Biochemist: The target is a PepSY domain-containing protein from Alicyclobacillaceae, possibly just one domain of it.

Target: MAPNQPSDTTTASSVSPAYIMDAPEEHGENREFNIRSSVQVSREALRDAYVASRTAYTDKLKKYAKCSQADATKAITAAHPGMKVSHVQLRNIRTSLVYVGVAEDDEDRYLCVVDAGNGKLLLDKPLPTHHERVFADSK

Starting minibinder, 68 residues: QSPEEMVKRELKYPLKELKFYDPEKYDLVMSMIDRMKDMNEDQQFETFQSIQEIIFTAMVVAAERASQ

A model of the two together, with the target as the first chain:
Amino acid sequence: MAPNQPSDTTTASSVSPAYIMDAPEEHGENREFNIRSSVQVSREALRDAYVASRTAYTDKLKKYAKCSQADATKAITAAHPGMKVSHVQLRNIRTSLVYVGVAEDDEDRYLCVVDAGNGKLLLDKPLPTHHERVFADSK
Amino acid sequence: QSPEEMVKRELKYPLKELKFYDPEKYDLVMSMIDRMKDMNEDQQFETFQSIQEIIFTAMVVAAERASQ
């Protein structure tokens, strides 16, 4: 708790705070979810991927993954046998590299997140179904 | 390729889900994407990360409503 050596780095240029304040970034914490993958990608590596990736951000992230999209699909299928698994995609949630996908059938729908390093299911939460879609605007 | 086109391509499905589950956040995100054309690379990167977080958070919120 050194009283601030005057924030010597006026590094104001790295963040555009005004419009992003609506995001759940208040205080810079993981307020809405607690997802940590065994693979962490530094913000520098994420920035390099963004700068290099005018055509394929996700392709630049693949080199950090230790399990494949097929492995992630398998983990979701094992958790939800008989459901259709769709749109499994390598993404980063902050620094955590994961696969995000959906499992669904006629009655249920689940948001699923898989660790891109070890293939473990990190999140598995029900989503509103098609019937609940009709009432999505009701609070 | 423009930043706008890149984001829409890379987050195609997440954006479709966001529009379905949280139209207000979808409108916010689309406005952020539109403004990326006026940003430098660092600002674009930060905006892209915020967009990803907004989308995922909105999906978690939608899931929490289903659990209640």
């Amino acid at each position: 708790m050194a009283p601030n050596q005057p924030s010597d780095t006026t590094t104001a240029s790295s963040v555009s705070p005004a419009y992003i304040m609506d995001a759940p970034e208040e205080h810079g914490e993981n307020r809405e979810f607690n997802i940590r993958s065994s693979v962490q990608v530094s913000r520098e590596a994420l920035r390099d991927a963004y700068v290099a990736s005018r055509t394929a951000y996700t392709d630049k992230l693949k080199k950090y993954a230790k399990c494949s999209q097929a492995d992630a699909t398998k983990a979701i299928t094992a958790a939800h046998p008989g459901m259709k698994v769709s749109h499994v995609q390598l993404r980063n949630i902050r620094t955590s590299l994961v696969y995000v996908g959906v499992a669904e059938d006629d009655e249920d729908r689940y948001l699923c997140v898989v660790d891109a390093g070890n293939g473990k299911l990190l999140l598995d939460k029900p989503l509103p179904t098609h019937h609940e879609r009709v009432f999505a605007d009701s609070k | 390729q423009s930043p706008e086109e890149m984001v829409k391509r890379e987050l195609k499905y997440p954006l479709k889900e966001l529009k379905f589950y949280d139209p207000e956040k979808y409108d916010l995100v689309m406005s952020m994407i539109d403004r990326m054309k006026d940003m430098n690379e660092d600002q674009q990167f930060e905006t892209f990360q915020s967009i990803q977080e907004i989308i995922f958070t909105a999906m978690v919120v939608a899931a929490e409503r289903a659990s209640q």

What is the site like?

Structural biologist: It spans helices, strands and loops, mixing hydrophobic side chains with several arginines. All structures here are computer models, and the binding outcomes are predictions drawn from them.

Biochemist: Round one mutates the binder with R9→K/R35→M. R9 grazes target T55 and A56, while R35 has no stable partner. What happens?

Structural biologist: The pair is predicted to be tolerated, with no real change, so the start remains the running best. K9 still brushes T55 and M35 makes no lasting contact, suggesting both are peripheral.

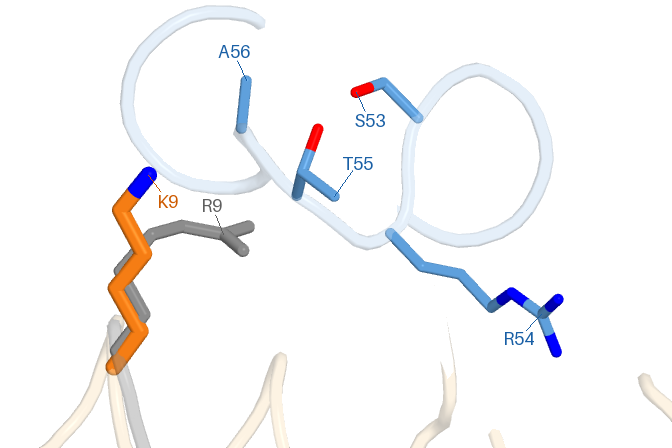
Binder R9→K near target T55 and A56, with the old side chain gray, the new one orange and target residues blue. Each close-up shows one of several predicted models, with close polar atoms joined by dashes; the text counts only contacts that most of the models share.

Biochemist: Next is F45→D/V61→M. F45 nestles against target R43, L46, R47 and Y50; V61 has no regular contact.

Structural biologist: That is predicted to be severely damaging, and no reliable complex emerges. Aspartate probably cannot replace a ring lying against leucine, tyrosine and the greasy stems of arginines, though M61 may contribute.

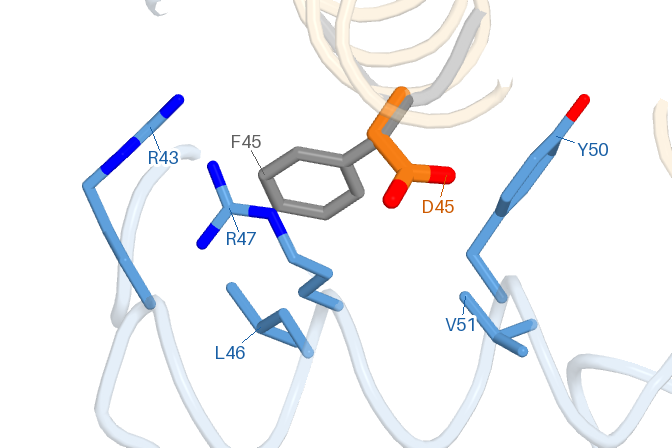
F45→D, overlaid on the earlier pose, among target R43, L46, R47 and Y50.

Biochemist: What about F45→Y/F56→Y? F56 rests on target I35, I93, V113 and L123.

Structural biologist: Adding these hydroxyls is predicted to be damaging, leaving the binding mode uncertain. Burying a polar group without a partner could be costly at either position.

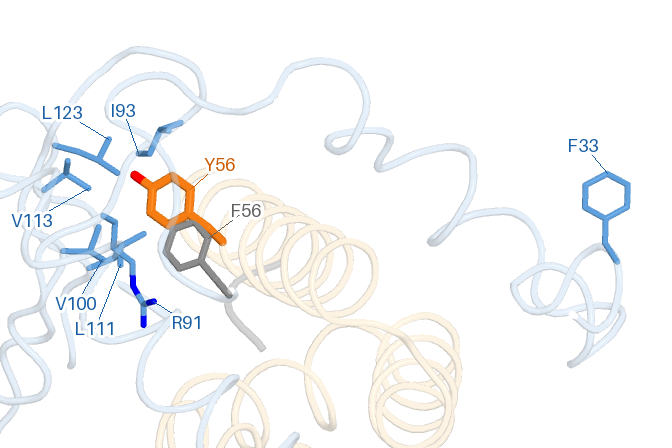
F56→Y with target I93, V100, V113 and L123.

Biochemist: Round four tries Q1→L/L28→M. Q1 has a backbone hydrogen bond with target R54, and L28 has no steady partner.

Structural biologist: These are predicted to be tolerated, without gain. L1 leans on target T55 and M28 skims D22, apparently too marginally to matter.

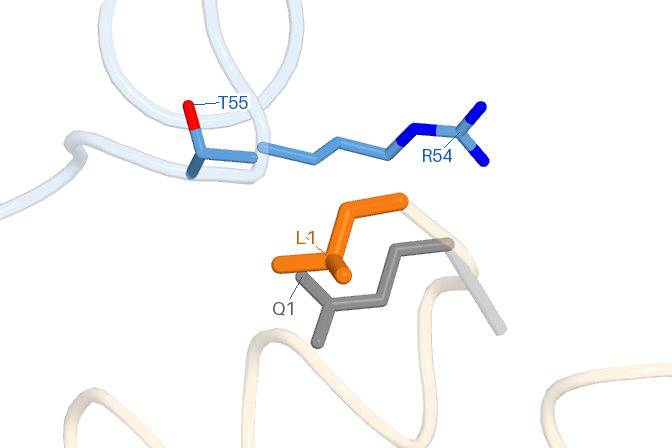
Q1→L beside target R54 and T55.

Biochemist: And D38→N/E53→D? D38 holds no contact, while E53 lies against target R94 and forms a salt bridge with it.

Structural biologist: The predicted effect is neutral, so neither is kept. N38 stays free, and the shorter D53 only grazes target Y19 and R94. That salt bridge seems dispensable here.

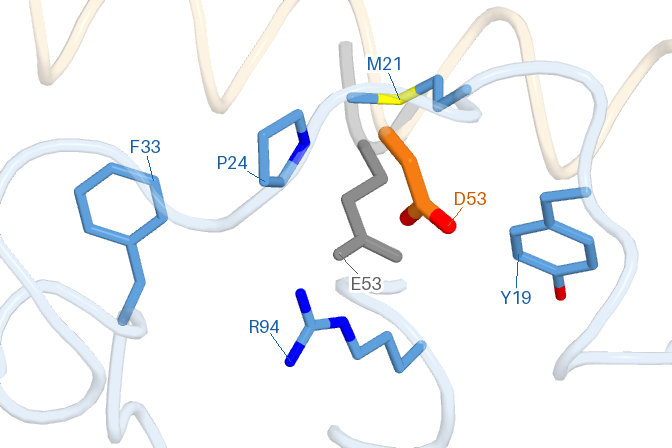
E53→D near target Y19 and R94.

Biochemist: Round six is Q44→R/S50→R. Q44 packs against and hydrogen-bonds to target Y50; binder S50 lacks a stable contact.

Structural biologist: This is predicted to be advantageous and becomes the running best. The binder shifts, with R44 still against target Y50 and binder R50 reaching target P24. Longer side chains may cover more surface, but neither earns the credit alone.

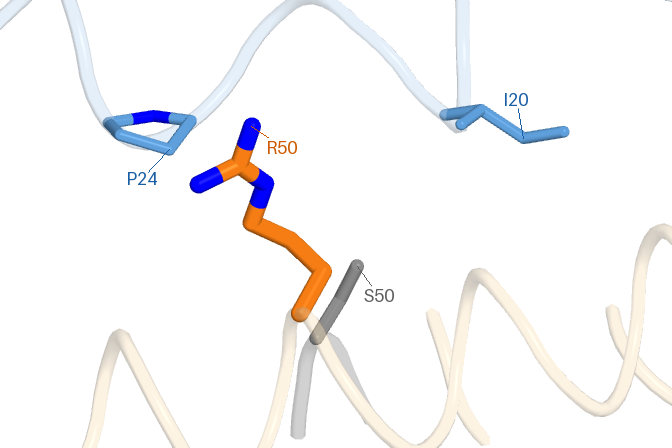
S50→R near target I20 and P24.

Biochemist: On that background, what does F45→W/Q49→A do? F45 occupies its patch around target L46, and Q49 hydrogen-bonds to target Y57 and N92.

Structural biologist: It is predicted to be highly damaging, with no dependable placement of the binder. Tryptophan may be too bulky, and alanine cannot make glutamine's side-chain bonds; either could be responsible.

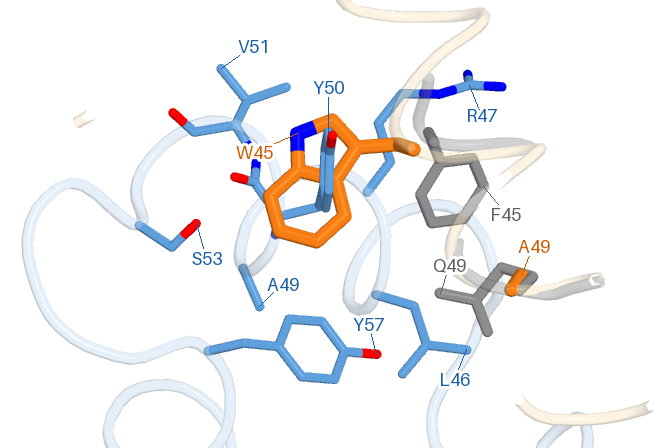
F45→W/Q49→A, overlaid on the earlier pose, near target L46, R47, Y50 and Y57.

Biochemist: Then K25→L/E64→Y. In the running best, K25 touches target H27, and E64 forms a salt bridge with target R31.

Structural biologist: Here the prediction is severely damaging, without a trustworthy complex. Removing the charges may disrupt polar interactions, though these contacts hardly explain so large a loss.

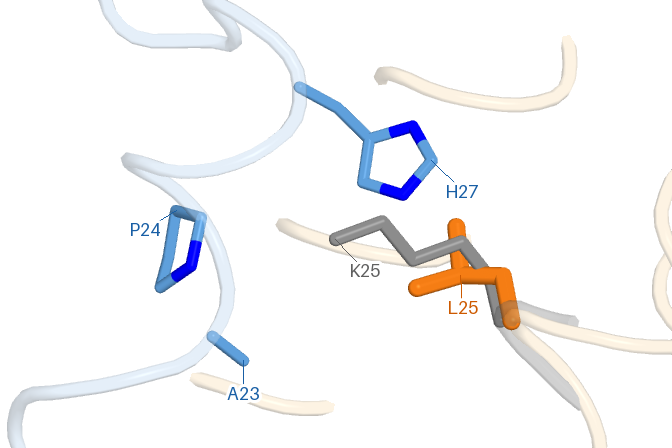
K25→L, overlaid on the earlier pose, near target P24 and H27.

Biochemist: Round nine brings Q1→R/Y21→N. Q1 now just skims target R54. Y21 covers target L127 and P128, hydrogen-bonding to R109 and the P128 backbone.

Structural biologist: Together they are predicted to be damaging. R1 finds no stable partner, and N21 only brushes target R109, P128 and R133. Small, polar asparagine probably gives up useful hydrophobic packing.

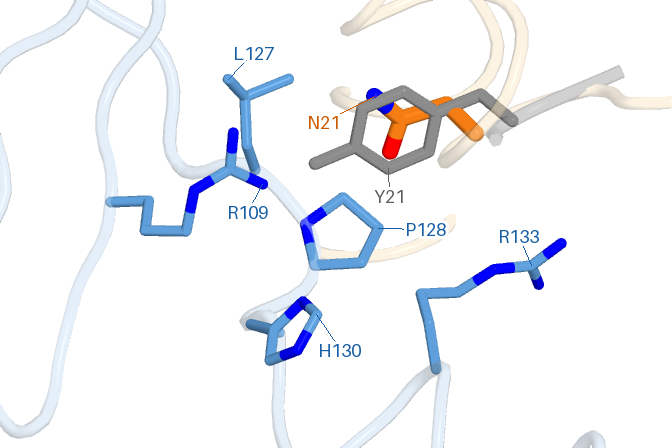
Y21→N near target R109, L127 and P128.

Biochemist: How about F20→L/F48→R? F20 lies against target H130, R133 and V134, and F48 against Y50 and Y57.

Structural biologist: Losing both rings is predicted to be very damaging, and the docking becomes unreliable. Leucine offers less flat surface, while arginine puts charge into an aromatic cluster. Their effects cannot be separated.

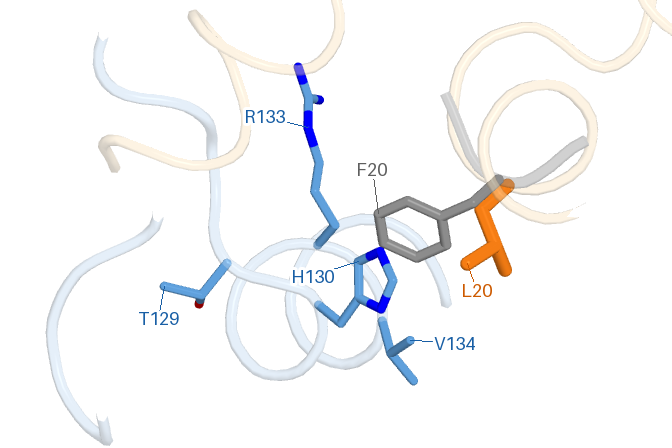
F20→L, overlaid on the earlier pose, beside target H130, R133 and V134.

Biochemist: Round eleven is F20→Y/T57→V, changing that same F20 along with T57, which sits on target F33.

Structural biologist: It is predicted to be damaging. Y20 still meets target H130 and R133, adding hydrogen bonds involving the backbone, and V57 stays on F33. The contacts leave the decline unexplained.

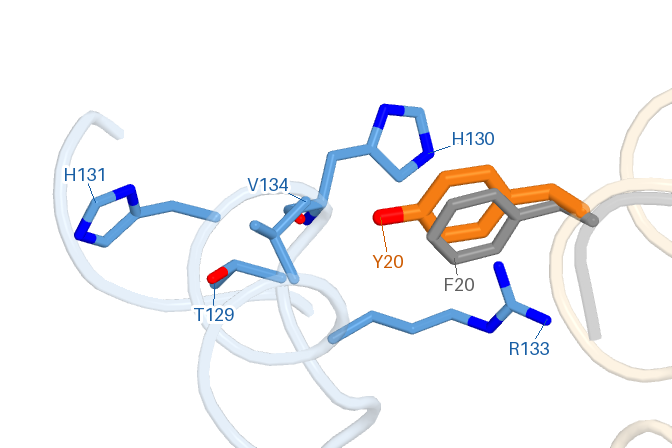
F20→Y beside target H130, R133 and V134.

Biochemist: And Y21→L/V60→F? Y21 has its bonds and packing around target P128, while V60 only grazes target R31, F33 and L111.

Structural biologist: This pair is predicted to be strongly advantageous, giving a new running best. L21 keeps P128 without the hydrogen bonds, and F60 settles against target F33 and L123. The binder repositions, moving F56 from target I35 and I93 to R91 and V100. Plausibly F60 fills hydrophobic space that valine left open while leucine preserves enough packing, but neither is isolated.

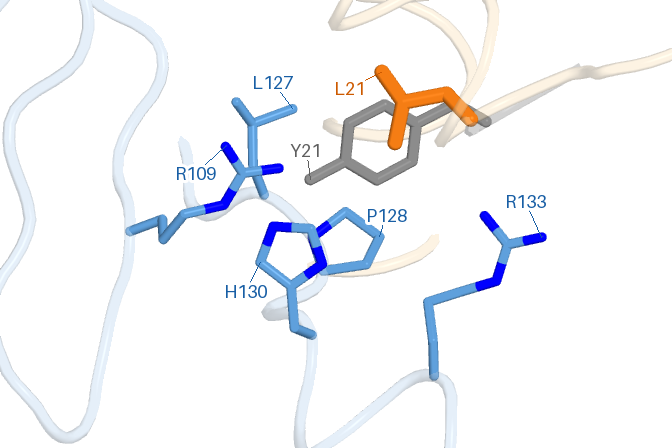
Y21→L near target R109, L127 and P128.

Biochemist: From there comes R44→F/E53→W. R44 rests on target Y50, and E53 forms salt bridges with target R31 and R94.

Structural biologist: The change is predicted to be heavily damaging. F44 retains Y50, and W53 contacts target E29, F33, I93 and R94, but the salt bridges disappear, as does binder E46's with target R47. Since aspartate was tolerated at 53, bulk or lost charge may matter more than any particular bridge; F44 could also be responsible.

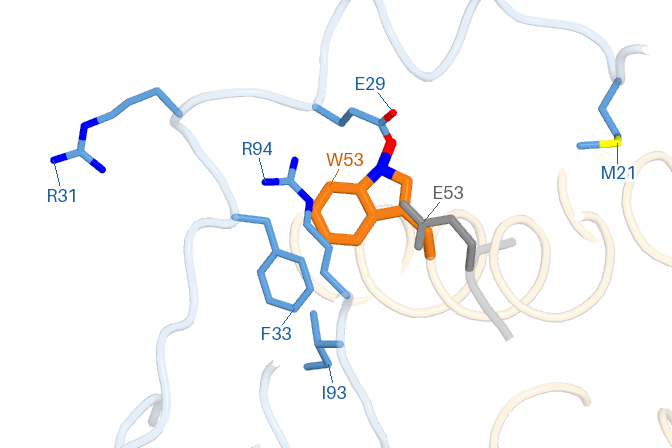
E53→W among target E29, R31, F33, I93 and R94.

Biochemist: What of D42→R/Q52→N? D42 forms a salt bridge with target R47, and Q52 hydrogen-bonds to target N92.

Structural biologist: They are predicted to be damaging. The pose moves, N52 bonds to target R91 and the N92 backbone, and R42 has no lasting partner. Trading attraction to R47 for possible repulsion is a likely cause.

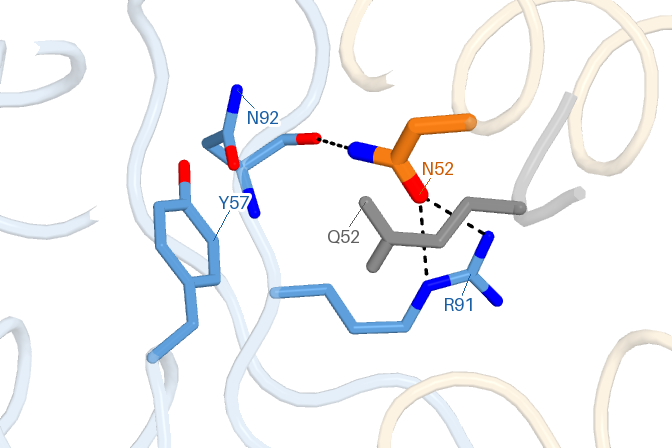
Q52→N near target R91 and N92.

Biochemist: Round fifteen is P14→E/E41→K. P14 touches target R91, and E41 lightly brushes target Y50.

Structural biologist: These are predicted to be advantageous and join the running best. E14 forms a salt bridge with R91, binder L11 also packs there, and K41 still just skims Y50. Some polar contacts elsewhere go. The new charge pair, and perhaps a more regular helix without proline, could explain the gain, though K41 may help.

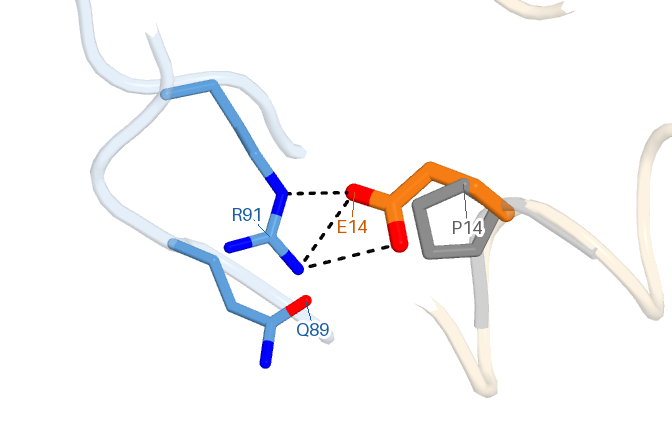
P14→E beside target Q89 and R91.

Biochemist: And L21→M/F45→A? L21 sits on target P128, and F45 against R43, L46, R47 and Y50.

Structural biologist: That is predicted to be severely damaging, yielding no credible pose. Methionine is a fairly mild replacement, so removal of the F45 ring is the likelier cause.

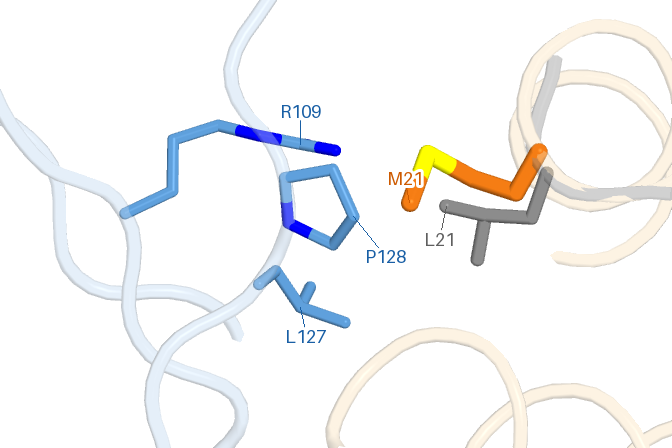
L21→M, overlaid on the earlier pose, near target L127 and P128.

Biochemist: Which design is best overall?

Structural biologist: The one from round fifteen, carrying P14→E/Y21→L/E41→K/Q44→R/S50→R/V60→F. Its interface is confidently modeled, and it is predicted to bind far better than the start.

Its sequence: QSPEEMVKRELKYELKELKFLDPEKYDLVMSMIDRMKDMNKDQRFETFQRIQEIIFTAMFVAAERASQ

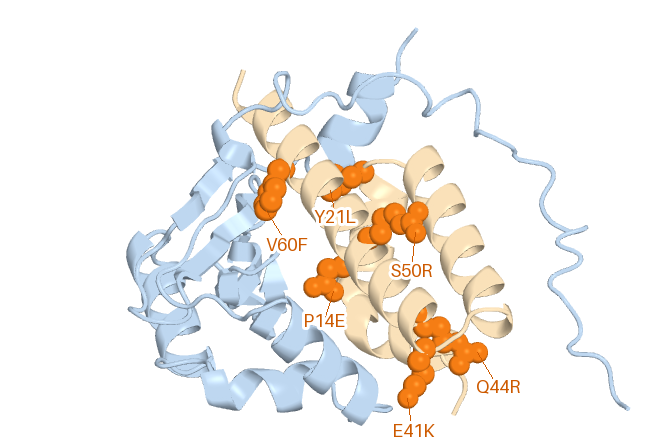
The final complex, with the target pale blue, the binder pale orange and side chains that differ from the start as orange spheres.

Biochemist: So what does this target want from a binder?

Structural biologist: The predictions favor a phenylalanine-rich core: binder F45 against target R43, L46, R47 and Y50; F48 against Y50 and Y57; F56 against R91, I93 and V100; and F60 against F33, I35, I93, L111 and L123. Binder F20 and a hydrophobic residue at 21, such as leucine, cover the region around target P128.

Around that core, they favor binder acids facing target arginines: E14 with R91, E17 with R109, D42 with R47, E46 with R43 and E53 with R94. Binder E10 and Q49 supply hydrogen bonds around target Y57, and arginines at binder 44 and 50 are favored together.

They argue against replacing binder F45 or F20, adding hydroxyls to the core, or putting asparagine at 21, a positive charge at 42 or a bulky ring at 53. Because every mutation comes paired with another, each single-position preference remains an inference.